# Mutating a two-helix minibinder against an Aeromonas DUF2513 protein

The target was a DUF2513 domain-containing protein from Aeromonas, or possibly one domain of it.

Target sequence: MISNIERFDTIVVLALADLYSRFPVRQYLASSKFIVTEDGEHIDGLSPEEEWLMLEKNTLLDDPYFKRKKFASESLKWLVDAGYIHGTSLEYEGINDAVLTAKGLEVLKAIPDSLQGSLGERLVEAVKADSREVGRTVLGQIFGLAVGLLS

Starting binder, 66 residues: PSKRQIELIKELKRLHKRAYELRKLQNANRDSDPGIRKAILDAMVETSKRLSDVFDLYVAVVKAEQ

A model of the two together, with the target as the first chain:
């Protein structure tokens, strides 16, 4: 079991990498695409049809899926509220017409080490390599730069 | 499960179905007049807010009744 902050970091890495790679195309950013277990594993979410069928079986709180989806939703909402993502927050479901803000793009285009790609490129590479450690390290640099603590 | 828990589960089922139907309606209207698209989005926002609130209430009720 890992901390809520570590689970949040995993979701943010995935979301920012996706939005960076798709920029400037607005997309629906579904909470179900960011299901992270209490051990930090990113797993496949359920389709809308599968979610509805699970509710028909009255298994809502017997399966951790909906709590995990709620956590993902709150993490994505935070990214909108903190100014990294433009979009309309559909609480629980996702972010409609999601795209990086000017702030989000500026930070992700930054190249704090000239021997490496931008923070956004490094984030995408960390996701492709399935490296949570590298992803969290890059995310720490992203948030540090956003606060204005990096030169 | 208590009568209160059962009623909250019924409301969650209704709201999930409504949210699913609204998303389908949005997709069917992606090229429609901006006024129509906004009306659908407003309904989706209202439904998602209610869904989130009811889910939180259900969890709280389950914890309180343990």
């Amino acid at each position: 079991m890992i901390s809520n902050i570590e689970r949040f970091d995993t979701i943010v890495v995935l979301a920012l990498a996706d939005l960076y790679s798709r920029f400037p195309v607005r997309q629906y950013l579904a909470s179900s695409k960011f299901i992270v277990t209490e051990d930090g594993e990113h797993i496949d979410g359920l389709s809308p049809e599968e979610e509805w069928l699970m509710l028909e079986k009255n298994t809502l709180l017997d399966d951790p899926y909906f709590k995990r989806k709620k956590f993902a939703s709150e993490s994505l909402k935070w990214l909108v509220d903190a100014g990294y993502i433009h979009g309309t927050s559909l609480e629980y479901e996702g972010i409609n017409d999601a795209v990086l803000t000017a702030k989000g793009l500026e930070v992700l285009k930054a190249i704090p080490d000239s021997l490496q790609g931008s923070l956004g490129e490094r984030l995408v590479e960390a996701v492709k390599a399935d490296s949570r450690e590298v992803g969290r390290t890059v995310l720490g640099q992203i948030f540090g730069l956003a606060v204005g603590l990096l030169s | 499960p208590s009568k209160r828990q059962i009623e909250l589960i019924k409301e969650l089922k209704r709201l999930h179905k409504r949210a699913y139907e609204l998303r389908k309606l949005q997709n069917a209207n992606r090229d429609s007049d901006p006024g129509i698209r906004k009306a659908i989005l407003d309904a989706m926002v209202e439904t998602s807010k209610r869904l989130s609130d009811v889910f939180d209430l259900y969890v709280a009720v389950v914890k309180a009744e343990q």

The site spanned helices, loops and strands. At one end, the target's Leu55, Leu60, Leu61 and Phe66 offered a hydrophobic surface, bordered by Trp52 and Lys70. Further along lay the stretch from Thr88 to Asn96, which mixed Leu90 and Tyr92 with acidic and polar side chains. The binder laid both of its helices across this surface.

All the structures and binding outcomes here were computed, and none was checked by experiment. Each step mutated the incumbent, the best design so far, and its mutations were carried forward only if they gave a predicted gain.

## Step 1: R23M and V45F

In the binder's first helix, Arg23 rested on the target's Tyr28 and hydrogen-bonded to Asn96. In the second, Val45 touched target Leu90. Replacing them with methionine and phenylalanine was predicted to impair binding severely.

The variant could not be placed reliably on the target, so there were no new contacts to read. A lost polar anchor or an oversized ring could each have been responsible.

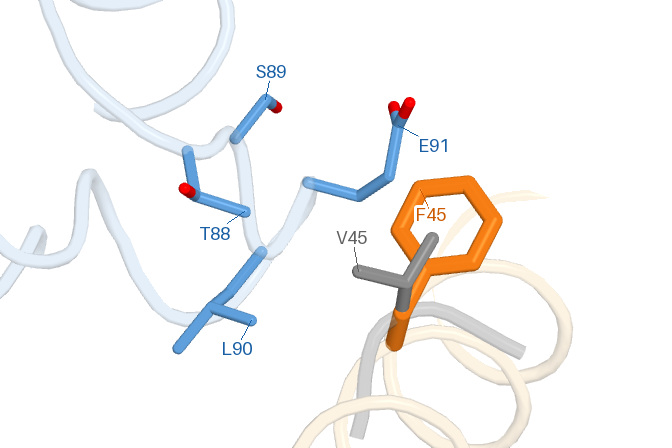
V45F near target Thr88, Ser89, Leu90 and Glu91, with the old side chain in gray, the new one in orange and target residues in blue. Only one of the repeated predictions is pictured each time, with dashes for its possible hydrogen bonds; the text goes by what most predictions agree on, which may be fewer bonds.

## Step 2: P34D and L51M

Binder Pro34 had no persistent contact with the target, while Leu51 lay against target Tyr92. With aspartate and methionine in their places, computed binding stayed about the same.

Met51 kept Tyr92 and also reached target Glu93, but the hydrogen bond from binder Lys13 to target Asn58 disappeared. The longer, flexible side chain seemed to be tolerated.

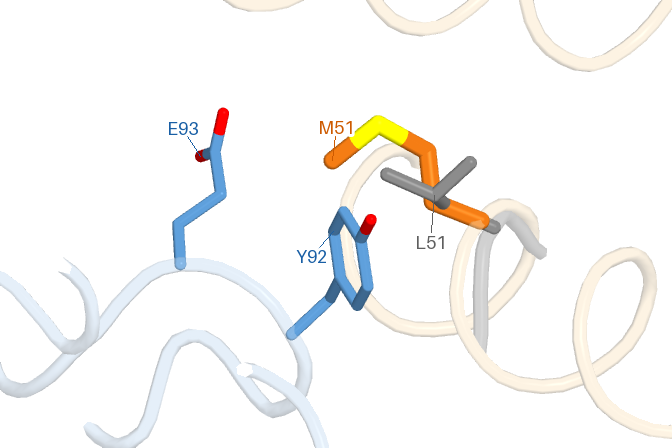
L51M beside target Tyr92 and Glu93.

## Step 3: R23I and V45Y

Isoleucine replaced binder Arg23, the partner of target Tyr28 and Asn96, and tyrosine replaced Val45, which sat on target Leu90. The result was a predicted loss.

Ile23 touched Tyr28, Leu90 and Asn96, though its side chain could offer no hydrogen bond, and Tyr45 found no stable partner. New polar links, including a salt bridge from binder Arg30 to target Asp97, apparently did not compensate. The cost could not be divided between the two mutations.

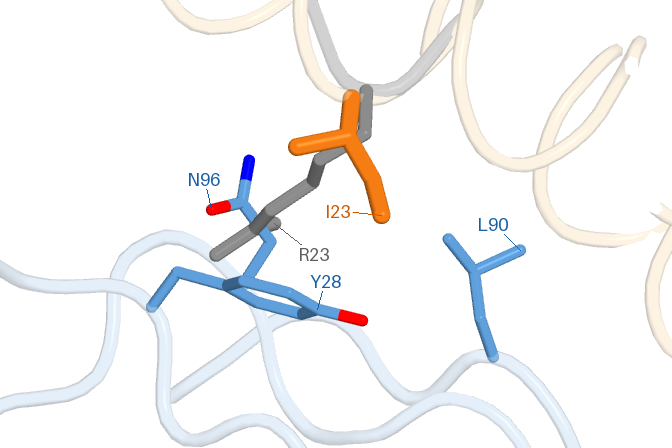
R23I with target Tyr28, Leu90 and Asn96, the old binder superimposed on the new pose.

## Step 4: Y20A and D56Y

Binder Tyr20 covered target Pro48 and Glu49 and hydrogen-bonded to the latter, while binder Asp56 formed a salt bridge with target Lys70. When they became alanine and tyrosine, computed binding went down sharply.

Ala20 only grazed Pro48, and Tyr56 leaned on Lys70 without pairing with its charge. Each mutation removed a well-matched polar interaction, so either or both may have mattered.

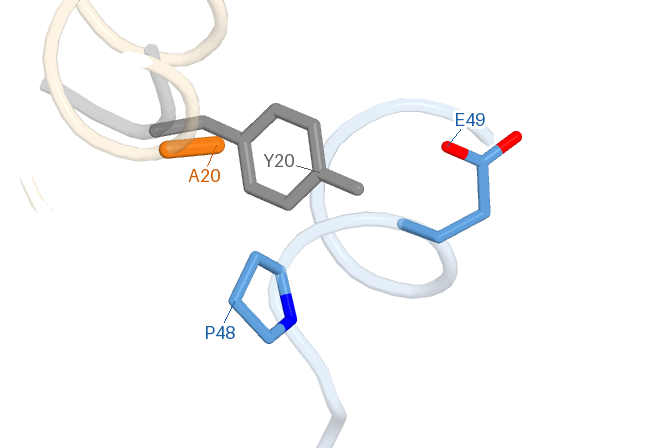
Y20A opposite target Pro48 and Glu49.

## Step 5: K17G and F55E

Glycine replaced binder Lys17, which lay along target Trp52, and glutamate replaced Phe55, which sat among target Leu60, Phe66, Lys67 and Lys70. The pair was predicted to diminish binding.

Gly17 scarcely reached Trp52, and Glu55 gave up the ring's contacts to touch and hydrogen-bond with target Tyr92. A carboxylate probably suited this largely hydrophobic spot poorly, although glycine may also have weakened the first helix.

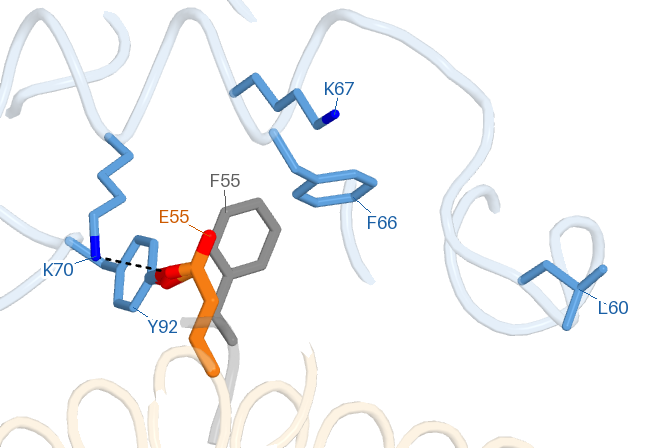
F55E among target Leu60, Phe66, Lys67, Lys70 and Tyr92.

## Step 6: V62I

Near the end of the binder's second helix, Val62 contacted target Leu61. Enlarging it to isoleucine left predicted binding essentially unchanged.

Ile62 met the same leucine, and binder Lys13 lost its hydrogen bond to target Asn58. The extra carbon apparently found little more to bury.

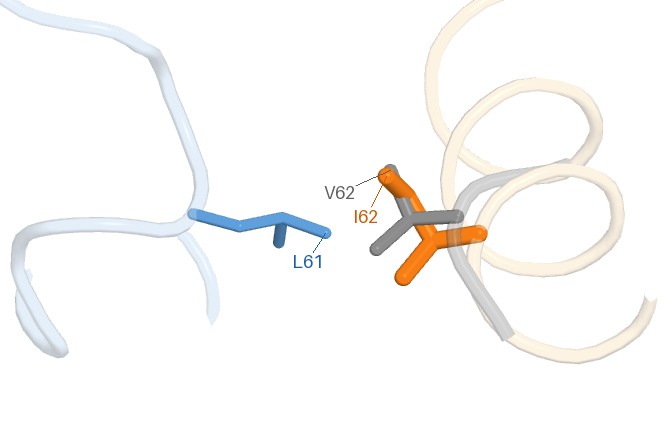
V62I against target Leu61.

## Step 7: V59I

One turn earlier, binder Val59 only brushed target Leu61. Isoleucine here made no appreciable difference to computed binding.

Ile59 held no lasting contact, and the bond from binder Lys13 to target Asn58 was again absent. In this design the position seemed too peripheral for added bulk to count.

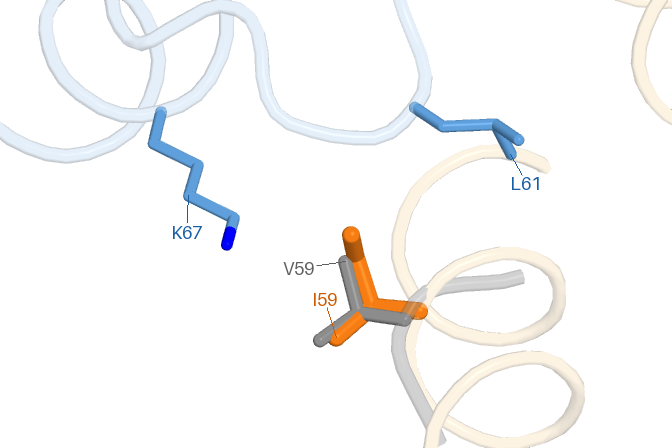
V59I near target Leu61 and Lys67.

## Step 8: S48Y and D56W

Binder Ser48 fitted against target Leu90 and Glu91, hydrogen-bonding to the Glu91 backbone, and Asp56 paired with target Lys70. Substituting tyrosine and tryptophan produced a large predicted loss.

Tyr48 touched target Leu90 and Glu93 but made no backbone bond, Trp56 merely rested on Lys70, and binder Val45 came away from Leu90. The rings may have disturbed a close fit as well as removing polar links, though neither mutation was tested alone.

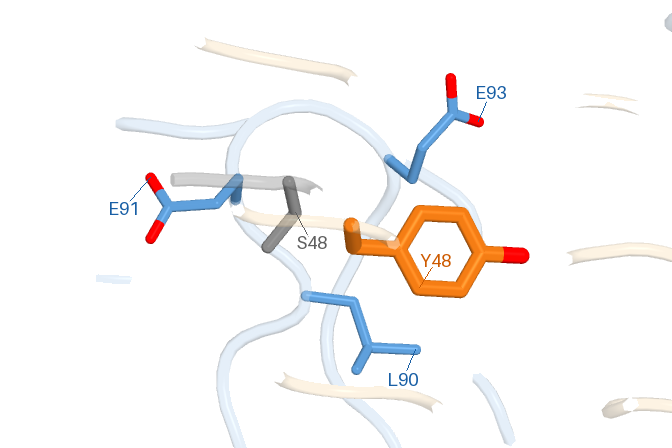
S48Y beside target Leu90, Glu91 and Glu93.

## Step 9: I9L

Early in the binder's first helix, Ile9 made glancing contact with target Asn58. On changing it to leucine, computed binding held level.

Leu9 settled more fully against Asn58, which lost its hydrogen bond from binder Lys13. Reshaping a side chain of the same size may simply have traded one modest contact for another.

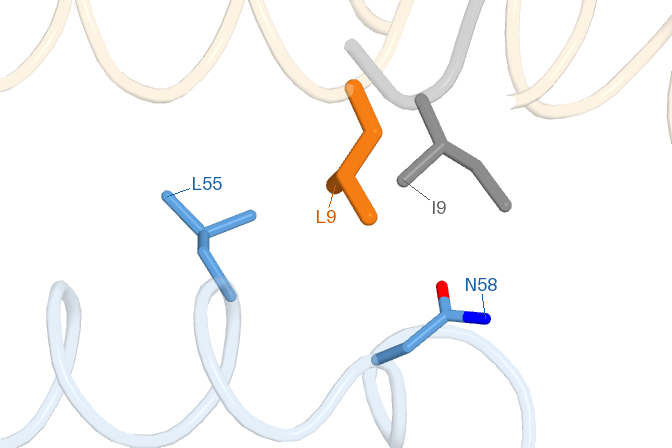
I9L near target Leu55 and Asn58.

## Step 10: R23V

Binder Arg23, with its contact to target Tyr28 and hydrogen bond to Asn96, was changed on its own to valine. This was predicted to impair binding greatly.

Val23 lost both partners and barely reached target Pro48. The second helix's contacts shifted too: binder Leu41 left target Thr88, Met44 left target Leu90, and Ser48 switched backbone partners. Arginine's reach and polar tip probably helped position the starting binder, consistent with the predicted losses of the variants carrying methionine or isoleucine here.

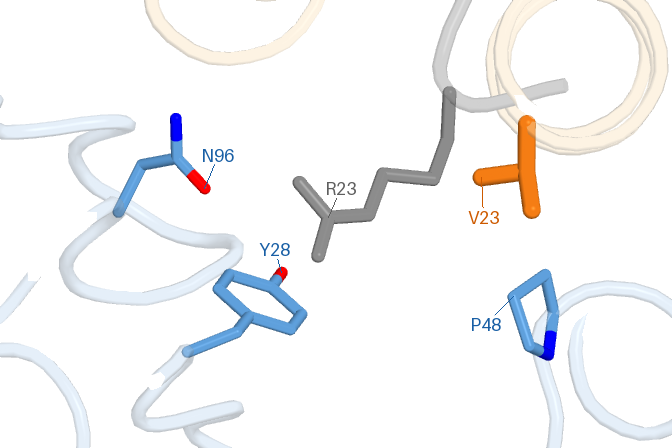
R23V with target Tyr28, Pro48 and Asn96.

## Step 11: H16W and L51M

In the incumbent, still the starting design, His16 touched target Leu55 and Tyr92, and Leu51 shared that tyrosine. With tryptophan and methionine in these positions, computed binding went up, and the double mutant became the incumbent.

Trp16 spread across target Glu51, Trp52 and Leu55, donating a hydrogen bond to the glutamate. Binder Met51 met target Glu93, while binder Phe55 picked up target Tyr92 and Val59 reached target Lys67. Since L51M had been part of a neutral pair in step 2, the broad indole was a plausible contributor, but it may have needed the methionine.

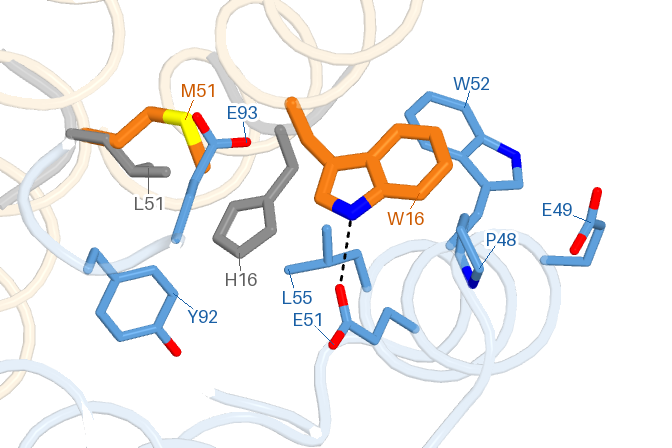
H16W and L51M with target residues including Glu51, Trp52, Leu55, Tyr92 and Glu93.

## Step 12: M51I

The binder's new Met51, in contact with target Glu93, became isoleucine. The mutation was predicted to diminish binding, so methionine stayed.

Ile51 lay on target Tyr92 instead, binder Phe55 lost that tyrosine, and binder Trp16 lost target Trp52. A stiff, β-branched side chain may have accommodated the neighbouring rings less well than methionine did.

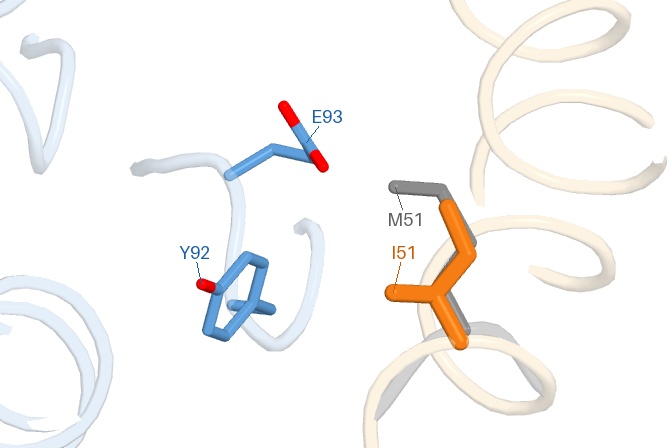
M51I beside target Tyr92 and Glu93.

## Step 13: Q26S and Q66Y

Binder Gln26 hydrogen-bonded to target Asn96, whereas the terminal Gln66 had no regular partner. Changing them to serine and tyrosine brought a predicted loss.

Neither new residue engaged the target consistently. Serine was probably too short to reach Asn96, although an indirect effect of Tyr66 could not be excluded.

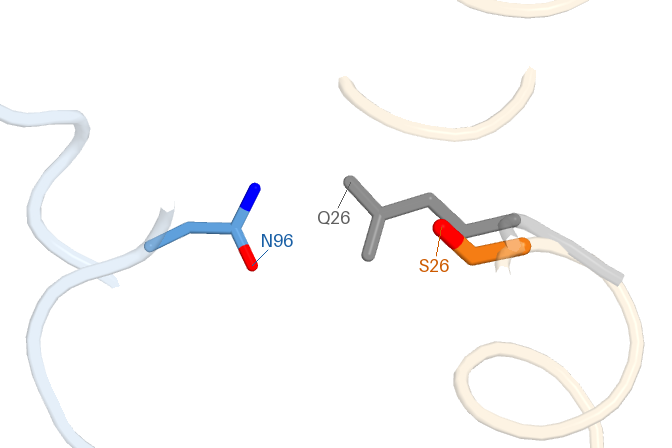
Q26S opposite target Asn96.

## Step 14: W16L

Leucine replaced binder Trp16, which had covered target Glu51, Trp52 and Leu55 and hydrogen-bonded to the first. Predicted binding hardly moved, and the incumbent kept its tryptophan.

Leu16 still touched Glu51 and Trp52, and new hydrogen bonds joined the binder's Lys13 backbone to target Trp52 and binder Ser52 to target Glu91. The indole's own hydrogen bond therefore looked dispensable, perhaps because other contacts made up for it.

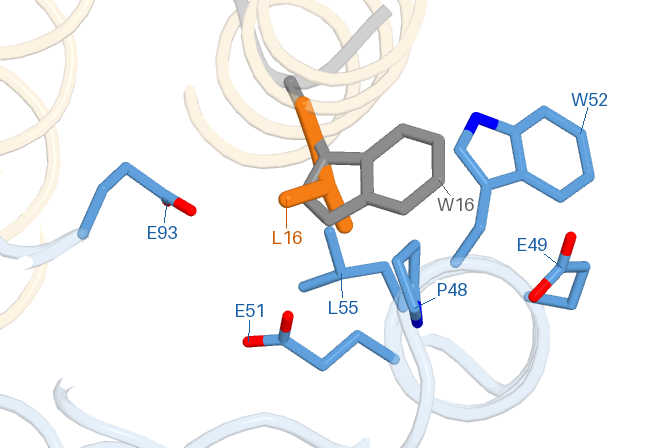
W16L with target residues including Glu51, Trp52 and Leu55.

## Step 15: I9A

Binder Ile9, which in this incumbent rested on target Asn58, was trimmed to alanine. The change was predicted to boost binding and was carried forward with Trp16 and Met51.

Binder Ala9 and Pro1 both met target Leu60, Lys13 hydrogen-bonded to the backbone of target Asn58, and Met51 added target Tyr92. A small, helix-favouring residue probably let the helix sit closer to this loop, room that leucine would not have provided in step 9.

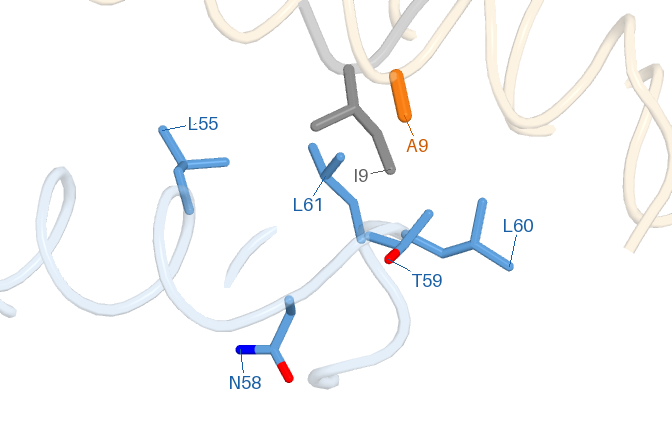
I9A facing target Leu55, Asn58, Thr59, Leu60 and Leu61.

## Step 16: W16H

Binder Trp16, now lying against target Glu51, Leu55 and Tyr92, was returned to histidine. Computed binding went down steeply, and the mutation was dropped.

His16 contacted target Leu55, Phe66 and Tyr92. Binder Pro1 and Ala9 lost target Leu60 and binder Leu12 lost target Leu61, while Tyr58 and Val62 of the second helix gained contacts with those leucines. The smaller, more polar ring may have settled toward Phe66 and drawn the first helix off the loop.

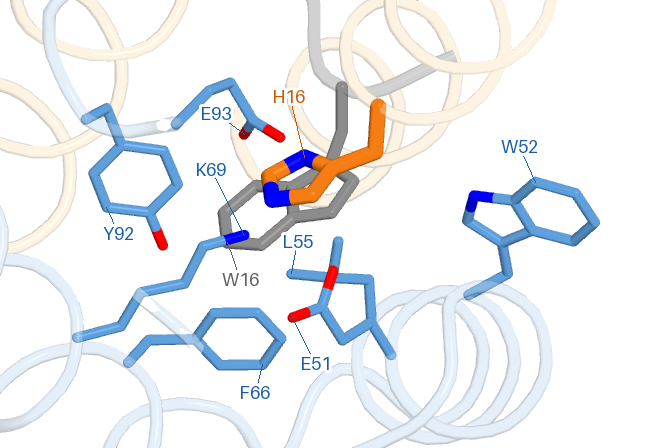
W16H with target residues including Glu51, Leu55, Phe66 and Tyr92.

## Step 17: L12F and W16H

Binder Leu12, which touched target Leu61, became phenylalanine, and Trp16, on target Glu51, Leu55 and Tyr92, became histidine. Together they were predicted to improve binding, and both were kept.

Phe12 gathered target Leu55, Leu61, Phe66 and Tyr92 around its ring. His16 lay against target Glu51, Trp52 and Leu55 and hydrogen-bonded to the glutamate. Only L12F separated this variant from that of step 16, so phenylalanine accounted for the reversal. It probably filled the hydrophobic space by Phe66, leaving histidine a more suitable polar partner. Phe12 was never tried with Trp16, so whether histidine was the better companion remained open.

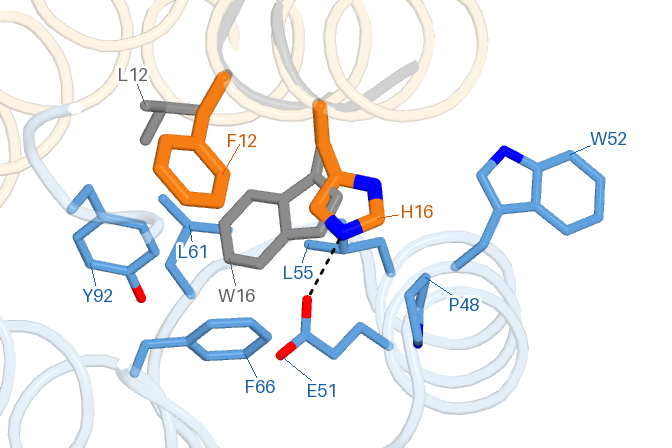
L12F and W16H with target residues including Glu51, Trp52, Leu55, Leu61, Phe66 and Tyr92.

## The resulting design: I9A, L12F and L51M

The best design overall came from step 17. It had a confidently modelled interface and a large predicted gain over the start. With position 16 back at histidine, its net mutations were I9A, L12F and L51M.

Final sequence: PSKRQIELAKEFKRLHKRAYELRKLQNANRDSDPGIRKAILDAMVETSKRMSDVFDLYVAVVKAEQ

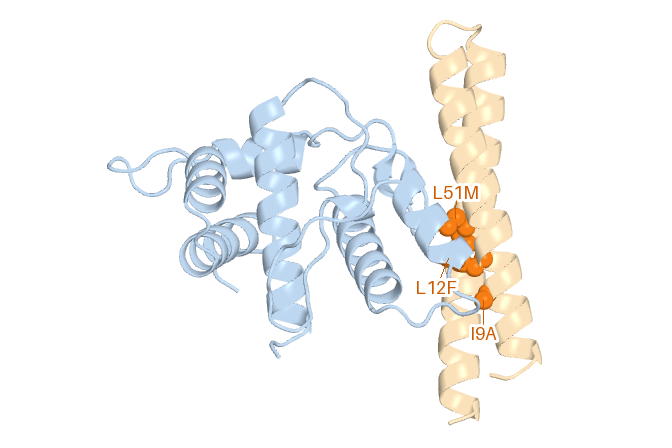
The whole final complex, with the target in pale blue, the binder in pale orange and the side chains changed by I9A, L12F and L51M as orange spheres.

## What the predictions favoured

The predictions favoured aromatic rings at binder positions 12 and 55, both contacting the target's Leu61, Phe66 and Tyr92. Around that core they preferred a small residue at 9, beside the target's Leu60 loop, and flexible methionine over isoleucine at 51. Position 16 depended on its neighbours: tryptophan and leucine were comparable in one background, whereas histidine in the Ala9 design fared poorly with Leu12 and well with Phe12.

The favoured designs also retained the binder's polar links: Tyr20 to target Glu49, Gln26 to target Asn96, Ser48 to the backbone of target Glu91, and Asp56 to target Lys70. The evidence for each came from paired mutations. Binder Arg23 mattered on its own in the starting design, although it was not among the final contacts.

Slightly larger side chains at binder positions 59 and 62 brought no predicted benefit. The changes to avoid, going by the predicted losses and allowing that most came in pairs, were hydrophobic replacements for Arg23, large aromatics at 45, 48 or 56, a negative charge at 55, and truncations at 17, 20 or 26.